# Substitutions in an antibody Fv against a multiubiquitin domain-containing protein

Target, a multiubiquitin domain-containing protein from an unclassified Hydrogenophaga (possibly one domain of it): MTAENTSAAKDSDRKQVYKITIDKVHFDVLQPLISGAALLQLAGKVPVDQFGVYIKRKGAQPERIGLDEDVDLREPGVEHFVTLPLDQTEG

Starting Fv, numbered sequentially along each chain: VH: EVQLVESGGGLVQPGGSLRLSCAASGFTSDFSIMHWVRQAPGKGLEWVAYIVMGFPGKDYADSVKGRFTISADTSKNTAYLQMNSLRAEDTAVYYCAREDDDDDDDDDSDIYYWGQGTLVTVSS VL: DIQMTQSPSSLSASVGDRVTITCRASQDISNYLAWYQQKPGKAPKLLIYSASTLQSGVPSRFSGSGSGTDFTLTISSLQPEDFATYYCQQYYRTPFTFGQGTKVEIK

Predicted structure:
Amino acid sequence: MTAENTSAAKDSDRKQVYKITIDKVHFDVLQPLISGAALLQLAGKVPVDQFGVYIKRKGAQPERIGLDEDVDLREPGVEHFVTLPLDQTEG
Amino acid sequence: EVQLVESGGGLVQPGGSLRLSCAASGFTSDFSIMHWVRQAPGKGLEWVAYIVMGFPGKDYADSVKGRFTISADTSKNTAYLQMNSLRAEDTAVYYCAREDDDDDDDDDSDIYYWGQGTLVTVSS
Amino acid sequence: DIQMTQSPSSLSASVGDRVTITCRASQDISNYLAWYQQKPGKAPKLLIYSASTLQSGVPSRFSGSGSGTDFTLTISSLQPEDFATYYCQQYYRTPFTFGQGTKVEIK
Repeated sequence: MTAENTSAAKDSDRKQVYKITIDKVHFDVLQPLISGAALLQLAGKVPVDQFGVYIKRKGAQPERIGLDEDVDLREPGVEHFVTLPLDQTEG
Repeated sequence: EVQLVESGGGLVQPGGSLRLSCAASGFTSDFSIMHWVRQAPGKGLEWVAYIVMGFPGKDYADSVKGRFTISADTSKNTAYLQMNSLRAEDTAVYYCAREDDDDDDDDDSDIYYWGQGTLVTVSS
Repeated sequence: DIQMTQSPSSLSASVGDRVTITCRASQDISNYLAWYQQKPGKAPKLLIYSASTLQSGVPSRFSGSGSGTDFTLTISSLQPEDFATYYCQQYYRTPFTFGQGTKVEIK
């Protein structure tokens, strides 16, 4: 049984599946709050302290999300994320 | 009013290089996502690459990785495709394309705006 | 990579006919499926995104349905200007991929 199928909460969880992208890959998120670290883990960008994650609003430059900072997926425009390795030019 | 104009296509021998440009004008934002999509003569569409304008984020189709580089100059609203080590199978019309720039939009980020295309022919 | 397979490769139909084109994804892509129309010598035009959402300015005779792996574009009453090639495209994840296309010919 997956976490999405625990108990009868499945019917009450019709509340929300939050559809997001990270680097143009779609993911489903089952809770409204997600941290920068959790976004990186979801995208397989590990160890998370070696990456930055950014919210990309349409028509705007991406803005950095802190690893411990939560974003609210219920808010309009909080749907698309992009990542970068923090050490791209040094070995 | 809005316009995407590709340039830089032409005839090149295998192993050669070309650089395509895509100049955007009339859009209200400089920070959209730009794509290259190609179509070989008589064939279907093939996605090539995207770049996030104003950010280093990009990705490529497997068929071009290591040979093509997408880049941008946000101050000129222009995306570029540097094509190296060209092969006969790279022969195609190359379209520049852009996602819809609606700041209030839902998550439907897909390609909406297209240029006219520029022809690249790779032939001996 | 996610493979997109369209059927049929071509069809002929009369004005007023109902036309159905199918697209199958090699894995679950949820509803991240677009349909494009392309006329000879022109760039593609977006018709439908999110599997079933009609793009602004597209005639209501076009509709899309499906989710997961099986998708359908329907033209409810074919018009002469619908002569074109139609492509499905997944945008669930990079690399984005198109179906091979369906050429619709008017009798």

All structures and binding effects described here were predicted by computation, and none was measured.

1. Relative to the starting design, which served as the first reference, VH F31Y/G54F made the Fv a poorer predicted binder. In CDR-H1, Y31 preserved the backbone hydrogen bond to target K56 and the packing against target G59, A60 and Q61. In CDR-H2, F54 lay against target Q61 but lacked the glycine's backbone hydrogen bond to it. VH S29 also lost its bond to target G59, while VH D103 gained one to target K58. The added bulk may have disturbed the fit along this target loop.

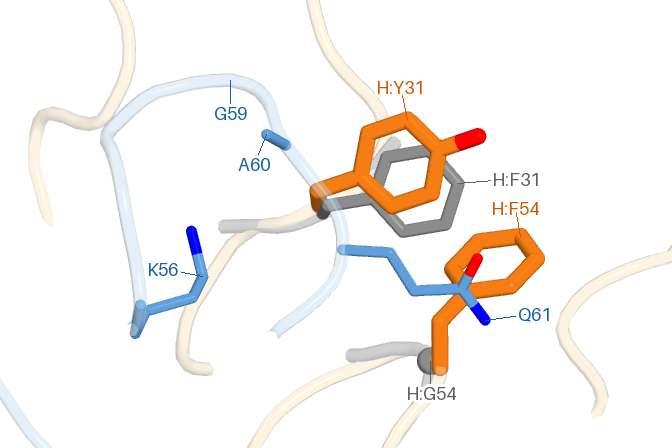
VH F31Y/G54F beside target K56, G59, A60 and Q61, with old side chains gray, new ones orange and target residues blue. Only one of the repeated predictions is pictured each time, with dashes for its possible hydrogen bonds; the description keeps to bonds found in a majority of the models.

2. VH D107L with VL Y92H was predicted to be strongly affinity-reducing. No reliable binding mode emerged. In the reference, VH D107 in CDR-H3 sat near the like charge of target E79, and VL Y92 in CDR-L3 rested on target H26 and formed two backbone hydrogen bonds with it. Any relief of repulsion was apparently outweighed, though the damage could not be assigned to either substitution.

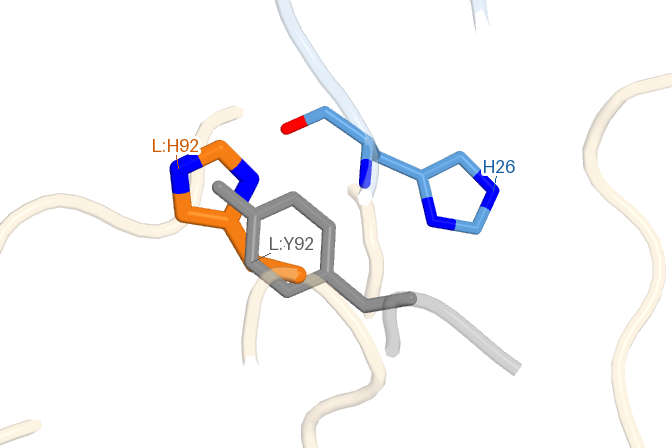
VL Y92H beside target H26.

3. After VH F31S/P56V, predicted binding deteriorated sharply. The Fv could not be placed with confidence. The F31 ring had covered target G59 to Q61, and P56 in CDR-H2 had touched target L84. Serine offers little packing surface and valine lacks proline's backbone constraint, so both loops may have lost support.

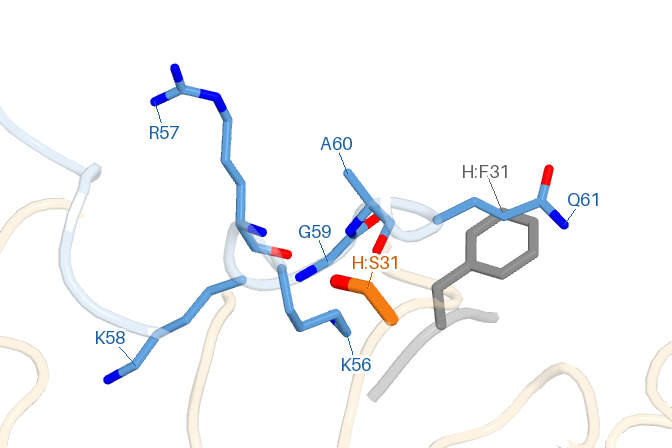
VH F31S, overlaid on the reference pose, with target K56 to Q61.

4. Binding was evaluated for VH Y50S/G54I, which hurt it severely in the prediction. The model found no dependable arrangement of the complex. Y50 in CDR-H2 had lain against target K24, where an aromatic ring can shelter the lysine's aliphatic stem, as serine cannot. The branched isoleucine may also have restricted the backbone through which G54 bonded to target Q61.

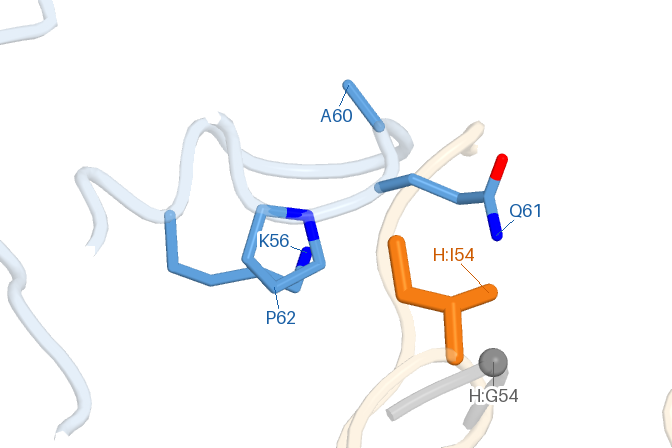
VH G54I, overlaid on the reference pose, with target K56, A60, Q61 and P62.

5. Once VH D107E and VL T94L were introduced, the predicted interaction persisted essentially unaltered. VH E107 was no longer held close to the charge of target E79, only grazing that residue and target H80. VL L94 in CDR-L3 retained the main-chain hydrogen bond with target K24 and added packing against it. Such a bond needs no particular side chain, which may explain the tolerance. The starting design remained the reference.

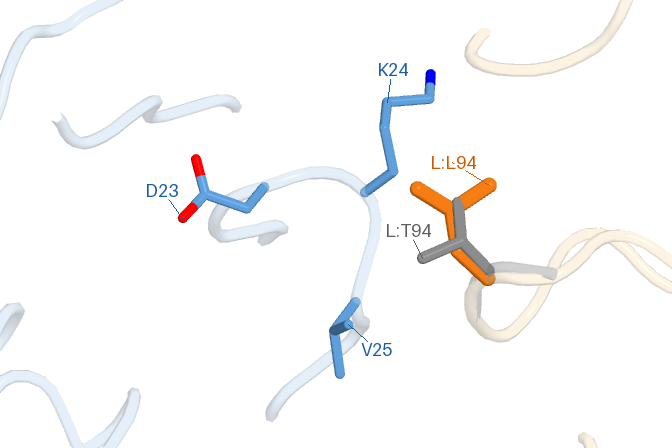
VL T94L beside target D23, K24 and V25.

6. Relative to the reference, VH Y50Q/V52Q made the Fv a far poorer predicted binder. Its position on the target became uncertain. These CDR-H2 residues had packed against target K24 and K56, respectively. Flexible, polar glutamines were plausibly poor replacements for the nonpolar surfaces meeting the two lysines.

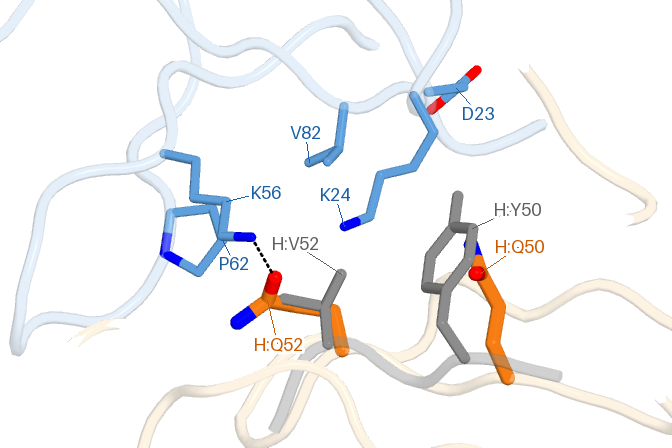
VH Y50Q/V52Q near target D23, K24, K56, P62 and V82.

7. The computed effect of VH F31A/P56I was strongly affinity-reducing. The Fv shifted on the target. A31 kept the backbone bond to target K56 but packed on target K56 and V82 instead of G59 to Q61. I56 reached beyond target L84 to K45, F51, T83 and P85, forming a main-chain bond with T83. Meanwhile, the hydrogen bonds from VH S29 and G54 disappeared. The new contacts apparently could not repay the loss of the original fit.

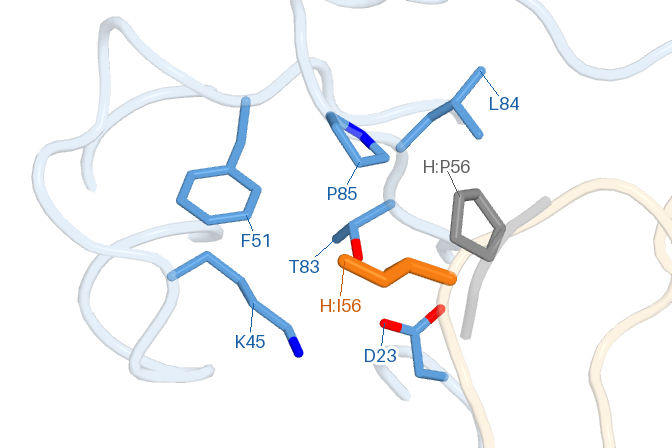
VH P56I, with the old binder overlaid on the new pose, near target K45, F51, T83, L84 and P85.

8. After VH G57V/D106Y, predicted binding remained comparable. In CDR-H2, where glycine had only brushed target L84, V57 packed against target V82 and L84. In CDR-H3, Y106 removed a negative charge near target E79 but found no lasting contact. VL T94 also gained packing on target K24. The contacts did not explain why these seemingly favorable changes brought no gain, and neither substitution was kept.

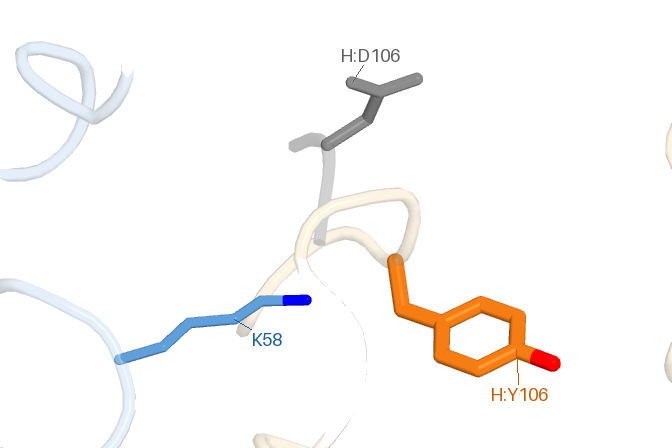
VH D106Y near target K58, with the old binder overlaid on the new pose.

9. Binding was evaluated for VH D106S/D107E, which was predicted neither to help nor to hurt. Both aspartates had been near target E79. S106 made no stable contact, and E107 only skimmed target K58. Together with designs 5 and 8, this suggested that the repulsion cost little, perhaps because this acidic loop could adjust. The reference was unchanged.

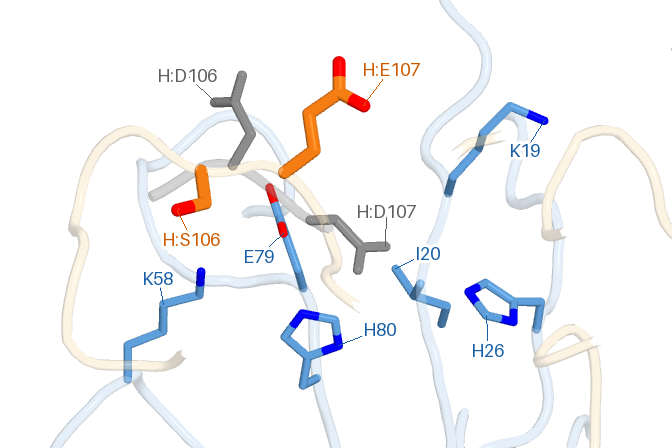
VH D106S/D107E near target H26, K58, E79 and H80.

10. Once VH D105E and VL Y92L were introduced, the predicted interaction weakened greatly. VH residue 105 merely exchanged a marginal contact with target K58 for one with target E79. VL L92 still packed on target H26 but kept only one of the two hydrogen bonds. The binding mode also moved: VH F31 left target G59 and A60 for K56, and VH S29 lost its bond to G59. New packing by VH Y50 on target D23 and VL Y91 on target H26 evidently did not compensate.

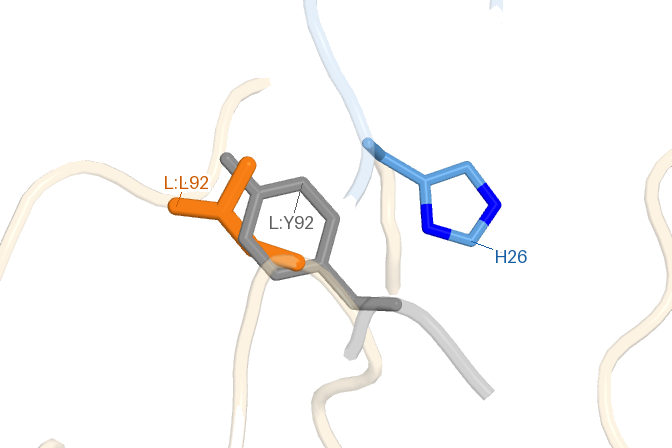
VL Y92L beside target H26.

11. Relative to the reference, VH S29F/I33Y made the Fv a better predicted binder. Both positions lie in CDR-H1. I33 had touched only target K24, whereas Y33 packed against both K24 and K56. F29 gave up the serine's hydrogen bond and packing at target G59 without a steady replacement, and VH D103 gained a backbone bond to target K58. An aromatic ring spanning two lysines was the likeliest source of the gain, although Y33 was not tested alone. This design became the reference.

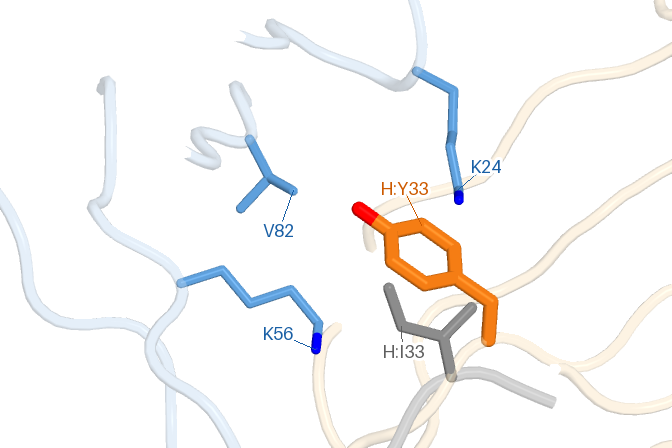
VH I33Y near target K24, K56 and V82.

12. VH D102N with VL Y92L was predicted to be affinity-reducing. VH N102 in CDR-H3 stayed at the fringe of target K58, as the aspartate had, but without a complementary charge. VL L92 kept both hydrogen bonds to target H26 and lost the packing, while VL Y91 gained contact with that histidine. Both designs containing L92 thus fared worse, though each carried another substitution.

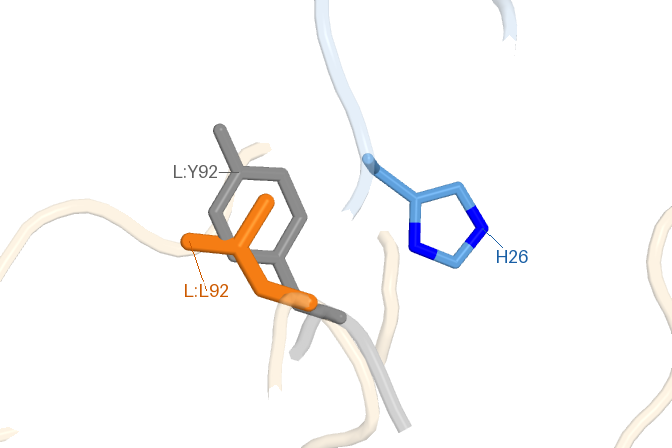
VL Y92L next to target H26.

13. After VL R93Y/F96Y, predicted binding deteriorated. In CDR-L3, Y93 packed on target V25 and Y96 on target K24, just as their predecessors had. The contacts therefore offered no explanation for the decline.

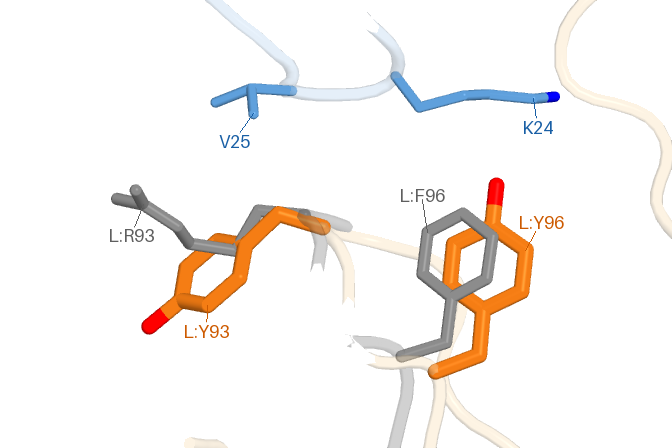
VL R93Y/F96Y beside target K24 and V25.

14. Binding was evaluated for VH F31L/Y33G, which was predicted to hurt it greatly. No credible complex was obtained. Glycine removed the ring spanning target K24 and K56, and leucine replaced the flat surface that had met target G59 to Q61. Losing both aromatic side chains probably left CDR-H1 with too little to hold the target.

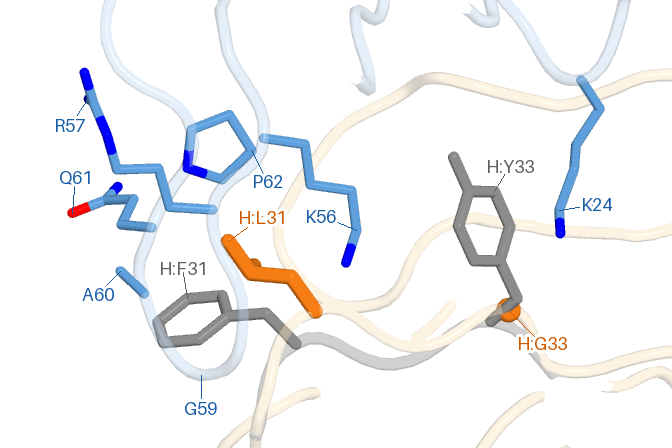
VH F31L/Y33G, overlaid on the reference pose, with target K24, K56 and G59 to P62.

15. Once VH S109E and VL Y92N were introduced, the predicted interaction strengthened. In CDR-H3, S109 had scarcely reached target K24, whereas E109 hydrogen-bonded to target H26 and packed on target H80. A carboxylate is a good acceptor for a histidine NH. VL N92 lost the packing on target H26 but kept both backbone bonds, and VH D106 no longer sat near target E79. The ring at VL 92 was thus dispensable in this setting, perhaps because the glutamate supplied another contact with H26. Both substitutions entered the new reference.

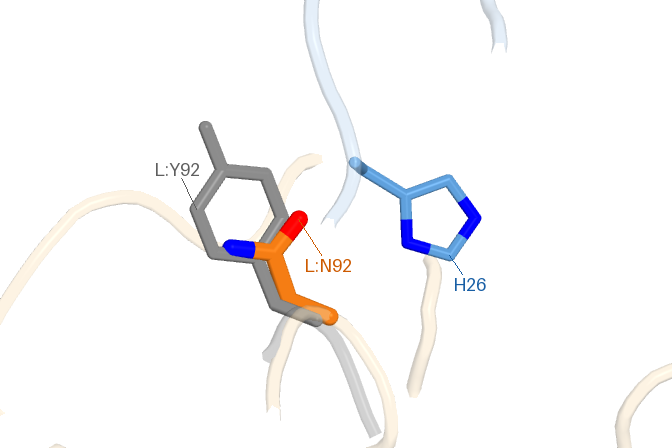
VL Y92N beside target H26.

16. Relative to this reference, VH Y50K/D107E made the Fv a poorer predicted binder. K50 still packed on target K24 but placed one positive charge beside another. D107, though near target E79, had formed a hydrogen bond with target H80. E107 exchanged this for packing on H80 and a salt bridge with target K56. Since D107E had appeared in two neutral designs, Y50K was the likelier cause, although the lost bond may have contributed.

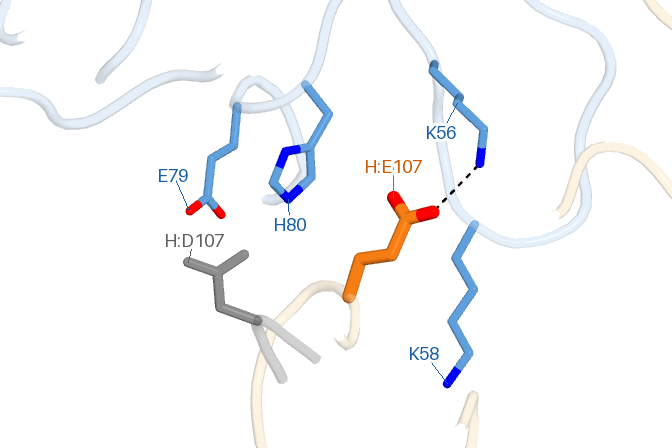
VH D107E near target K56, K58, E79 and H80.

The best design overall was design 15, which carried VH S29F/I33Y/S109E and VL Y92N. It had a confidently modelled interface and was predicted to bind far better than the starting Fv.

Final sequence: VH: EVQLVESGGGLVQPGGSLRLSCAASGFTFDFSYMHWVRQAPGKGLEWVAYIVMGFPGKDYADSVKGRFTISADTSKNTAYLQMNSLRAEDTAVYYCAREDDDDDDDDDEDIYYWGQGTLVTVSS VL: DIQMTQSPSSLSASVGDRVTITCRASQDISNYLAWYQQKPGKAPKLLIYSASTLQSGVPSRFSGSGSGTDFTLTISSLQPEDFATYYCQQYNRTPFTFGQGTKVEIK

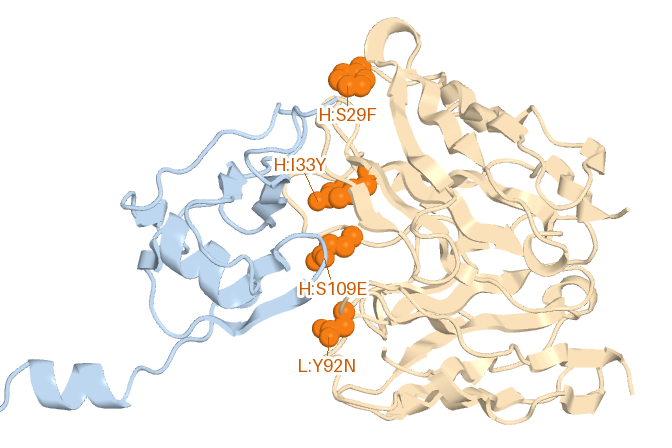
The whole final complex, with the target pale blue, the binder pale orange and side chains that differ from the start as orange spheres.

Because substitutions were made in pairs, preferences at single positions remain inferences. The predictions favored aromatic and nonpolar surfaces around two target lysines: VH Y33, VH Y50 and VL F96 at K24, and VH Y33 and V52 at K56, with VH E99 providing a salt bridge to K24. They also favored phenylalanine at VH 31 against target A60 and Q61, and an unchanged CDR-H2 tip, with glycine at VH 54 and with VH F55 and P56 covering target Y54, P62, V82 and L84. Target H26 and H80 were best served by polar partners, namely VH E109, VH D107 and the backbone of VL Y91 and N92.

The predictions disfavored designs that replaced VH F31, Y50 or P56, removed the ring of VH Y33, put bulk at VH 54, or placed leucine or histidine at VL 92. Designs that eased the repulsion at target E79 while adding only peripheral contacts gained nothing, and new contacts that came with a shifted binding mode accompanied large predicted losses.